The target is a bacterial DUF4446 domain-containing protein.

Target sequence: MFGIFNKNKKEPENLKEVLAKFDDLKKKFQKISDELEALKKQSKFFTQKVGVLRYNPFSGQGGDQSFTVALLDANSDGVVITSIYSRDGNRVYAKPIKNSGSEYALSSEEKKAIDMAVTS

Starting binder sequence: DEVEVEVEVKNNDQLLELIIAVAKAFGGPISLDVKKDGRVKVKARAKDKSRREAFKRAVEAAAERLRRQ

Predicted structure:
Amino acid sequence: MFGIFNKNKKEPENLKEVLAKFDDLKKKFQKISDELEALKKQSKFFTQKVGVLRYNPFSGQGGDQSFTVALLDANSDGVVITSIYSRDGNRVYAKPIKNSGSEYALSSEEKKAIDMAVTS
Amino acid sequence: DEVEVEVEVKNNDQLLELIIAVAKAFGGPISLDVKKDGRVKVKARAKDKSRREAFKRAVEAAAERLRRQ
């Protein structure tokens, strides 16, 4: 039975109510879609490429408690961090990374951590 | 010349945040001596006064963010 073929105008008024609710839903969906798109653009700057290399730079001074980690965003920008464990505490080095490279000299371990991050 | 600033961190999450924030803001290599009690000496090479002040500002900005946590 097709209500829109009835003898009175109730169906057009019910249709207007449905269309109004649909328009409201469409506006809410657009707002959510805009927020999602903004979040997607922002997410490019979130750390999301991680490479980790554990090792012992001082043979005979314990296990592999030293490490190098690369922490990169979608643009392969971020930092590479090296922590060398010793009895006296930790010595930490950090270098800025841009497009998977650096203006500063990188060790073989730092390069490997970055390669692991970008290929992950 | 080397420039040094000492900062306290409460945990490893704050330490990581400090490292990332300073390295990015300074835009150059840094090193840190991390003590067991949470004291951290943050170091960098700075060729002139302007560069030393940039380093100090980077560390102090990061440290202030950590204190608000």

All structures here are computed, and every outcome reflects a prediction about the interface rather than a measured affinity.

How does the starting binder respond to Gly28→Ala/Lys43→Phe?

Result: Predicted binding is stronger, and both edits are carried forward. In a binder loop, Gly28 only grazes target Ala94, Pro96 and Tyr104, whereas alanine rests against Tyr104. In the binder's third strand, Lys43 holds a positive charge near target Arg91; phenylalanine removes that charge without making a steady contact. Better packing, less repulsion or both could account for the gain.

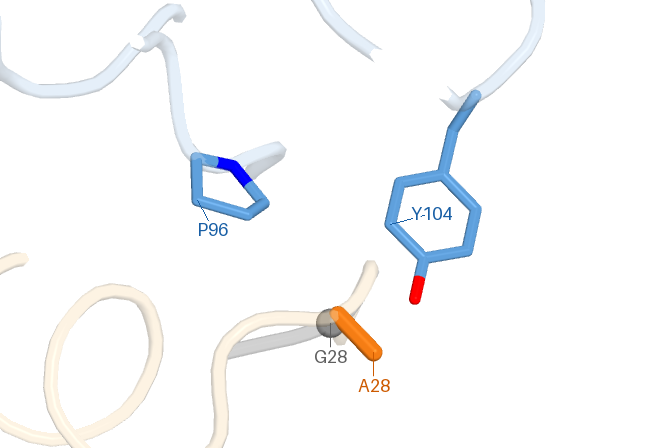
Binder Gly28→Ala beside target Pro96 and Tyr104, with the old side chain gray, the new one orange and target residues blue. Dashes in these pictures mark polar contacts in a single prediction; a bond that most other predictions lack is treated as absent in the text.

What does Ile20→Trp/Ala28→Met do to the best design so far?

Result: The variant is predicted to bind more weakly and is set aside. Ile20, in the binder's first helix, lightly touches target Leu71 and Val79, and tryptophan packs against both. Methionine preserves the loop's contact with target Tyr104. Elsewhere, binder Ala23 gains packing with target Val79, while binder Lys24 loses it with target Gly78. The extra bulk may shift the helix, but the contacts give no clear explanation.

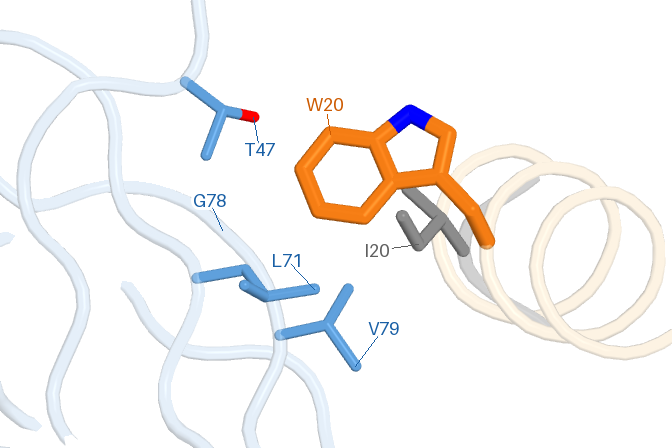
Binder Ile20→Trp with target Thr47, Leu71, Gly78 and Val79.

How does a variant with Leu16→Ile/Asp33→Ser fare?

Result: Predicted binding is reduced, so neither edit is kept. Asp33, in the binder's second strand, lies against target Arg91 and forms a salt bridge with it. Short, neutral serine merely brushes target Asn90 and Arg91, although binder Phe43 now meets that arginine. In the first helix, isoleucine loses Leu16's faint contact with target Leu71 and Ile81. The missing charge pair is a plausible cause, though it is not tested alone.

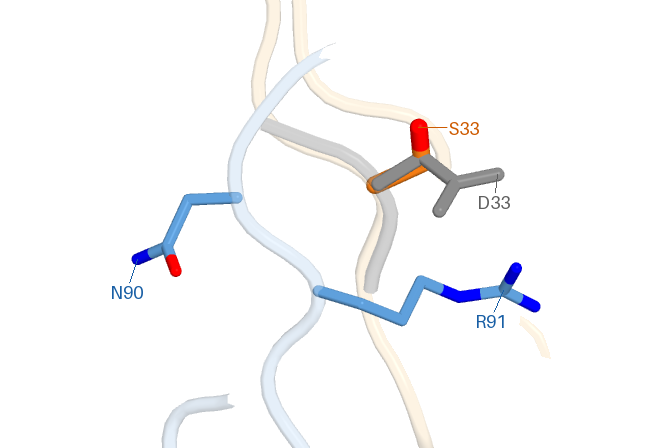
Binder Asp33→Ser next to target Asn90 and Arg91.

What follows from Ala23→Ser/Leu32→Val in the binder?

Result: The modelled interface deteriorates sharply, and the variant is dropped. Leu32, in the second strand, holds target Val92 through both a backbone hydrogen bond and side-chain packing. The shorter valine keeps only the bond. In the first helix, Ser23 puts a hydroxyl near nonpolar target Val79, Ala94 and Pro96, where shedding water may be costly. New contacts elsewhere, including binder Ile19 with target Val92, do not compensate.

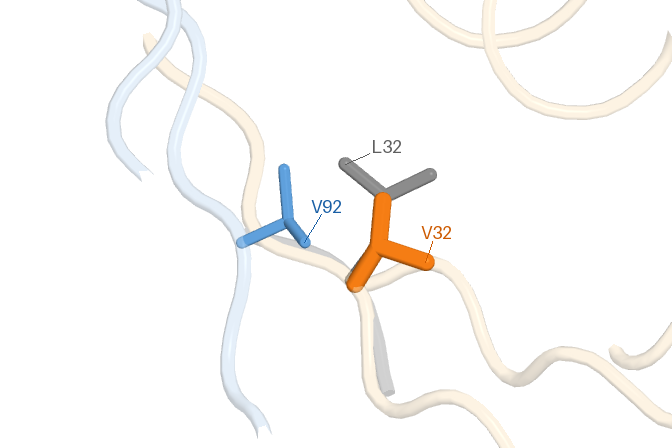
Binder Leu32→Val beside target Val92.

How does Leu32→Ser/Val34→Ser, in the binder's second strand, compare with the best design so far?

Result: Predicted binding is much weaker, and the edits are discarded. Binder positions 32 and 34 keep their backbone hydrogen bonds to target Val92 and Asn90, respectively, and each serine adds a bond to its partner's backbone. However, the leucine's packing on Val92 disappears, as does that of binder Ile19 on target Ile81. The added polar bonds seem a poor exchange for nonpolar contact.

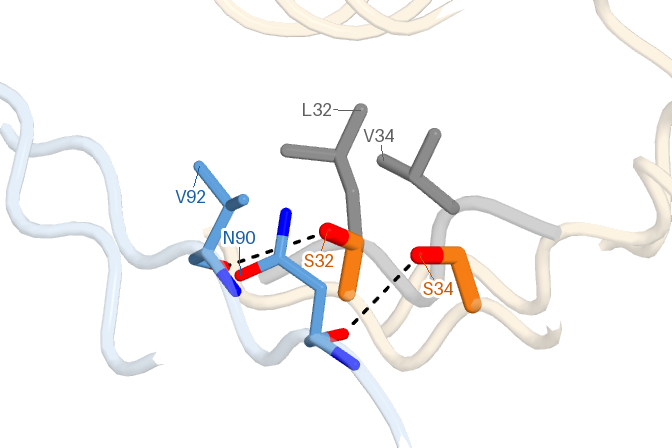
Binder Leu32→Ser/Val34→Ser with target Asn90 and Val92.

What is the effect of Ile30→Tyr/Leu32→Arg in the same strand?

Result: This variant is predicted to bind far worse and is not kept. Binder Ile30 and Leu32 pair their backbones with target Ala94 and Val92 and pack against those same residues. The variant cannot be placed reliably on the target, so its contacts are unknown. A bulky ring and a positive charge may fit poorly where two aliphatic side chains sat.

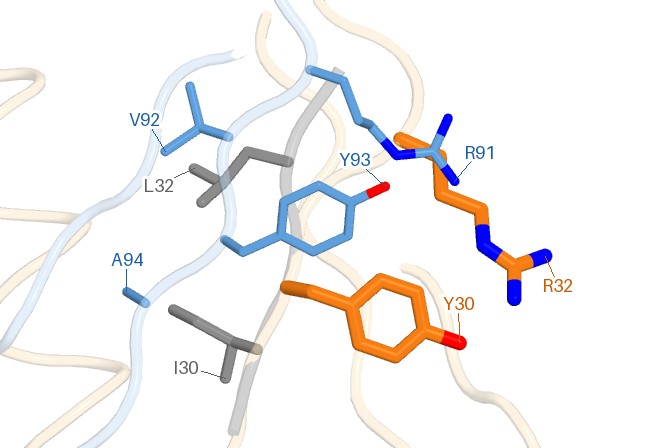
Binder Ile30→Tyr/Leu32→Arg laid onto the earlier design's pose, with target Arg91, Val92, Tyr93 and Ala94.

Where does Ile19→Thr/Glu53→Leu leave the binder?

Result: Predicted binding is essentially unchanged, and the best design so far stands. In the first helix, threonine packs against target Ile81 as isoleucine does, perhaps because it retains a branched shape and a methyl group. Binder position 53, in the second helix, has no lasting contact with the target as either glutamate or leucine.

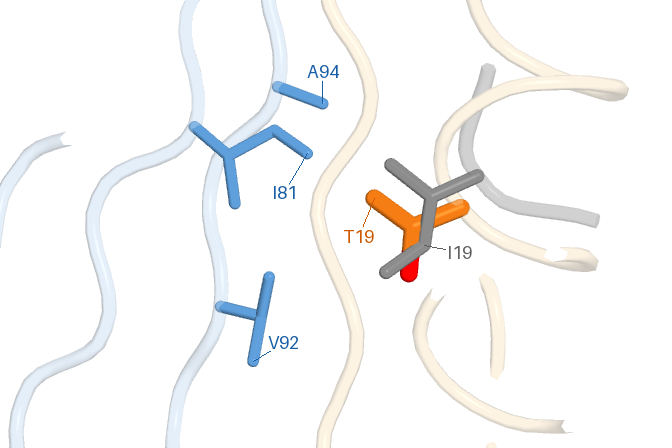
Binder Ile19→Thr near target Ile81, Val92 and Ala94.

What happens when the binder carries Ala28→Ser/Asp33→Tyr?

Result: The modelled interface deteriorates, so both edits are left behind. In the loop, serine trades alanine's packing against target Tyr104 for a hydrogen bond. In the second strand, tyrosine gives up aspartate's packing and salt bridge with target Arg91 and only skims target Asp88 through Arg91. Losing close contact with the arginine may matter, as with Ser33, but the loop edit could contribute too.

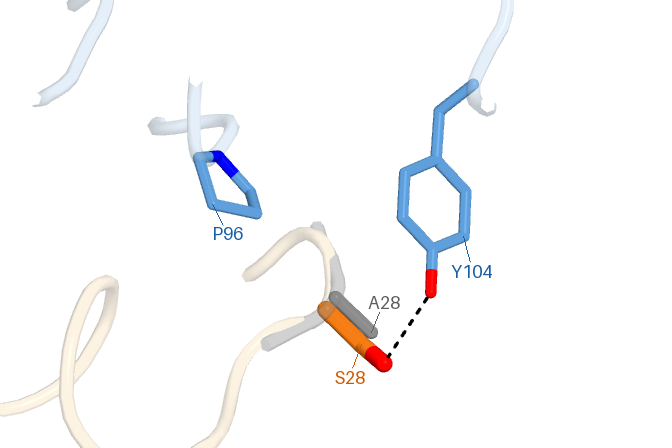
Binder Ala28→Ser beside target Pro96 and Tyr104.

How does the binder fare with Ile20→Val/Ala28→Gly?

Result: It is predicted to bind about as well, and the edits are not adopted. Valine in the first helix settles against target Val79, which Ile20 only brushes. Restoring glycine in the loop reduces the packing against target Tyr104 to a glancing touch. Either these effects offset each other or neither matters much.

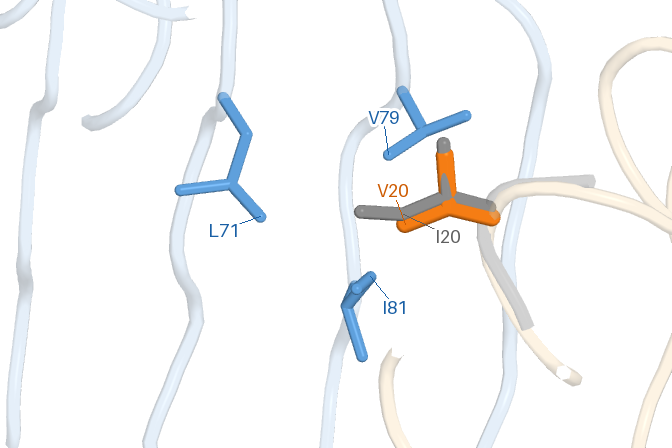
Binder Ile20→Val with target Leu71, Val79 and Ile81.

What does Gly27→Leu/Ile30→Ser do to the binder?

Result: Predicted binding is greatly reduced, and the variant is set aside. Before the edits, loop residue Gly27 lies just within reach of target Pro96 and Tyr104, while Ile30 both packs and pairs its backbone with target Ala94. Afterward, no dependable arrangement of the complex emerges. Serine may remove nonpolar support for the strand, and leucine may restrict a loop that relies on glycine's flexibility.

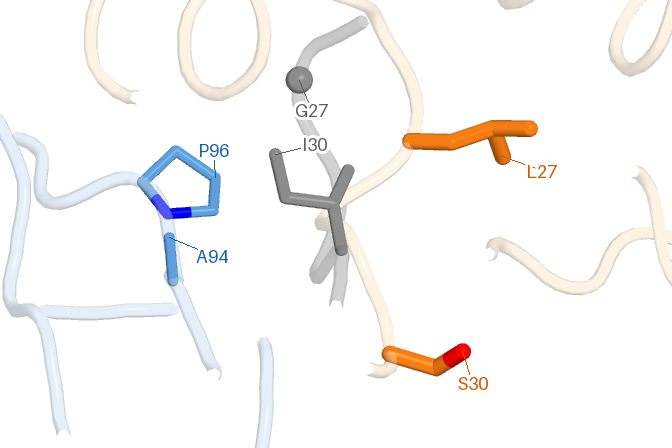
Binder Gly27→Leu/Ile30→Ser laid onto the earlier design's pose, with target Ala94 and Pro96.

How does Ile20→Gln/Leu32→Glu compare with the best design so far?

Result: The variant is predicted to bind much more weakly and is dropped. Its position on the target is too uncertain to assign contacts. Binder Ile20 faces target Leu71 and Val79, and binder Leu32 rests on target Val92. An amide and a carboxylate would probably find few partners on that nonpolar surface to replace the water around them.

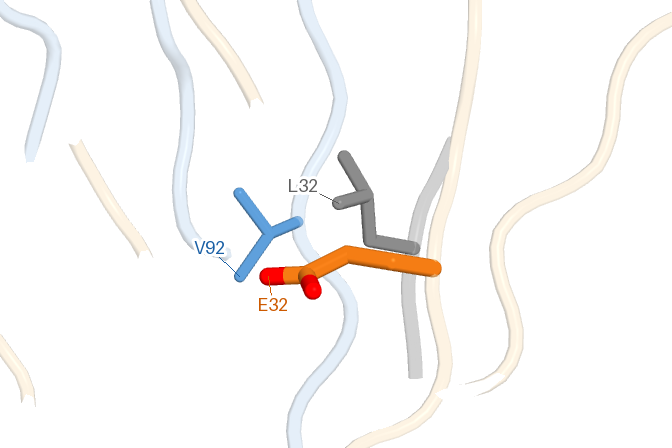
Binder Leu32→Glu beside target Val92.

What comes of Ala23→Leu/Asp33→Ile in the binder?

Result: Predicted binding stays about level, so neither edit is retained. Leucine reaches from the first helix to pack against target Val79, Ala94 and Lys95, where alanine makes little contact. Isoleucine cannot form the salt bridge to target Arg91 but, unlike serine or tyrosine, still packs against it. Binder Pro29 also gains target Pro96, while binder Lys24 loses target Gly78. Added helix packing may balance the lost charge pair, or packing on the arginine may suffice.

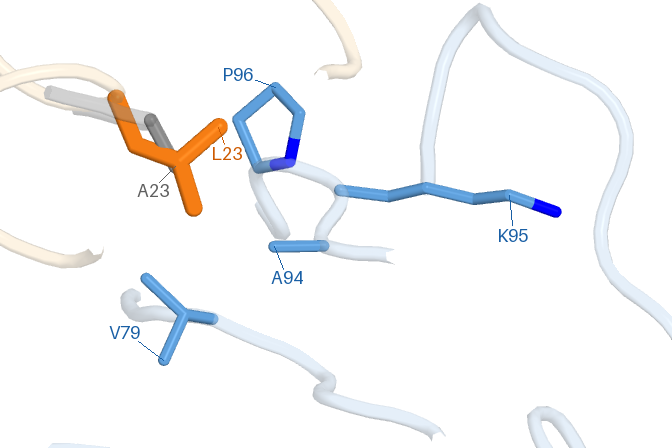
Binder Ala23→Leu among target Val79, Ala94, Lys95 and Pro96.

What is the effect of Ile20→Met/Lys24→Tyr in the binder's first helix?

Result: Predicted binding is weaker, and the best design so far remains. Methionine makes only marginal contact with target Thr47, Leu71 and Val79, offering little beyond isoleucine. Binder Lys24 lies against target Gly78, whereas tyrosine finds no steady partner. The variant appears to surrender a contact without gaining a firm replacement.

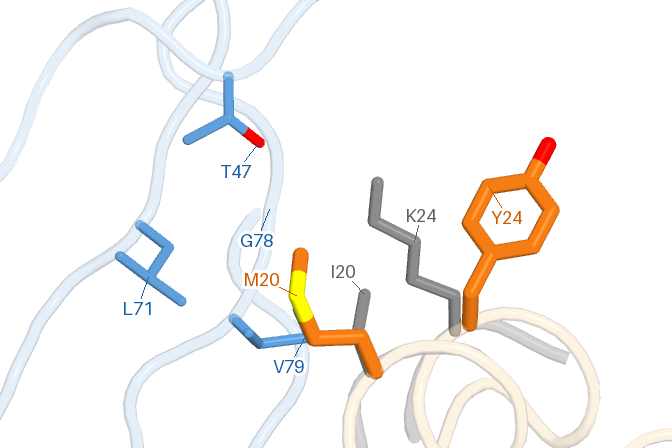
Binder Ile20→Met/Lys24→Tyr with target Thr47, Leu71, Gly78 and Val79.

How does the binder respond to Ile30→Tyr/Leu32→Tyr?

Result: The modelled interface deteriorates severely, and the edits are discarded. The original second-strand residues pack and form backbone hydrogen bonds with target Ala94 and Val92, but the variant has no trustworthy placement. Two large, rigid rings may keep the strands from approaching closely enough to pair, even with no charge introduced.

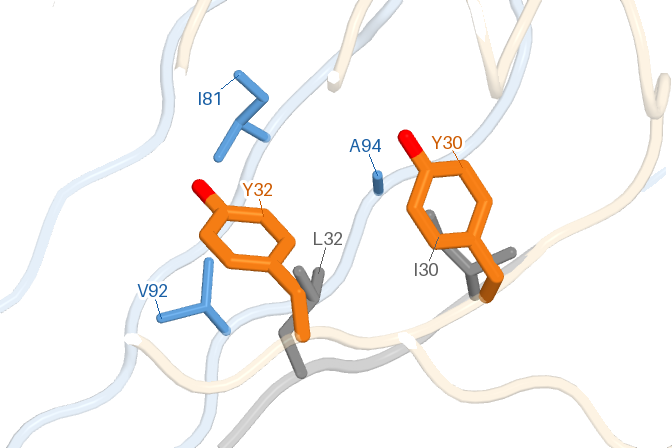
Binder Ile30→Tyr/Leu32→Tyr near target Ile81, Val92 and Ala94.

What happens with Asp13→Ala/Ala23→Val in the binder's first helix?

Result: The variant is predicted to bind more tightly and becomes the best design so far. Valine fits against target Val79, Ala94 and Pro96, which alanine only grazes. Binder Pro29 gains packing with target Pro96, and binder Ser31 and Phe43 engage target Arg91, while binder Lys24, Ala28 and Ile30 lose packing contacts. Filling the nonpolar patch is a likely explanation. Binder position 13 makes no steady target contact before or after, but removing its charge could also contribute.

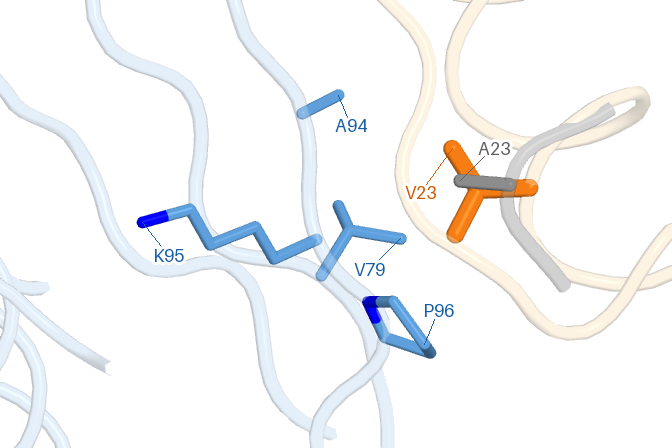
Binder Ala23→Val among target Val79, Ala94, Lys95 and Pro96.

What does Pro29→Val/Val34→Leu do to this design?

Result: Predicted binding is far weaker, so neither edit is kept. In the binder loop, valine retains proline's contacts with target Lys95 and Tyr104 but loses Pro96. In the second strand, Leu34 packs against target Val92 but lacks Val34's backbone hydrogen bond to target Asn90. Neighbouring binder Asp33 loses its packing and salt bridge with target Arg91. This suggests that the strand's end shifts away, and losing proline's rigidity may add to the cost.

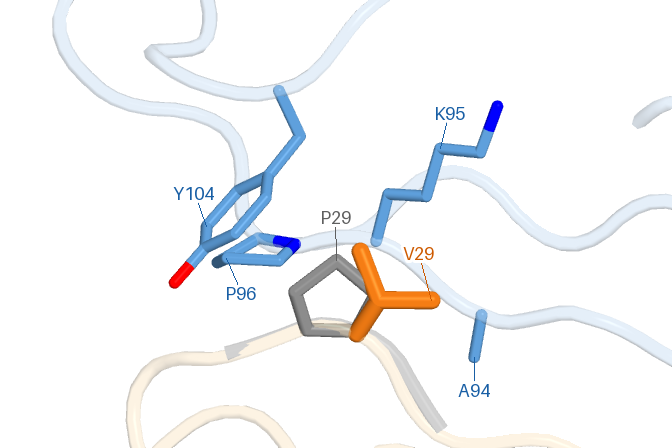
Binder Pro29→Val with target Ala94, Lys95, Pro96 and Tyr104.

The best design overall carries Asp13→Ala/Ala23→Val/Gly28→Ala/Lys43→Phe. It is predicted to bind far better than the starting binder, and its interface is modelled with confidence.

Final binder sequence: DEVEVEVEVKNNAQLLELIIAVVKAFGAPISLDVKKDGRVKVFARAKDKSRREAFKRAVEAAAERLRRQ

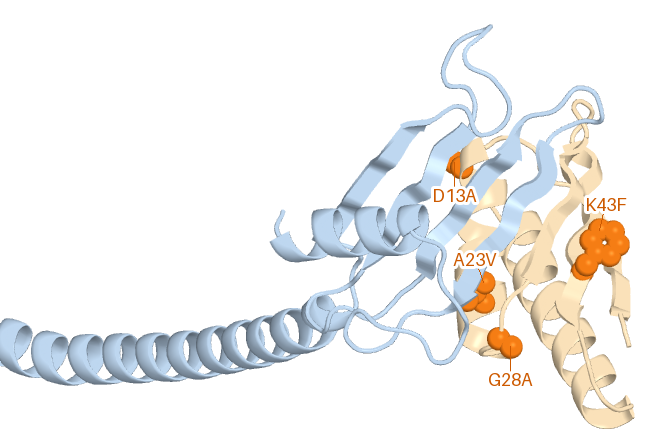
The whole final complex, with the target pale blue, the binder pale orange and side chains that differ from the start as orange spheres.

The predictions favor a binder that pairs a strand with the target's, using the backbones of binder Ile30, Leu32 and Val34 to bond with target Ala94, Val92 and Asn90. They favor keeping these aliphatic side chains and the preceding binder Pro29. Every variant that replaces Ile30 or Leu32 with something smaller, polar, charged or aromatic fares far worse, although each carries two edits. At binder position 33, they favor a side chain that stays against target Arg91, such as aspartate, over serine or tyrosine. Binder Ser31 and uncharged Phe43 also meet that arginine, and a positive charge beside it is probably best avoided.

On the binder's first helix, the predictions favor moderately sized nonpolar side chains: Val23 against target Val79, Ala94 and Pro96, Ile19 against target Ile81, and Ile20 against target Leu71. Variants with binder Thr19 or Val20 hold level, whereas those with tryptophan, methionine or glutamine at position 20 lose ground. Alanine or glycine appears to suit binder position 28. Across this surface, the predictions favor preserving strand pairing and close nonpolar packing over trading either for extra bulk or side-chain hydrogen bonds.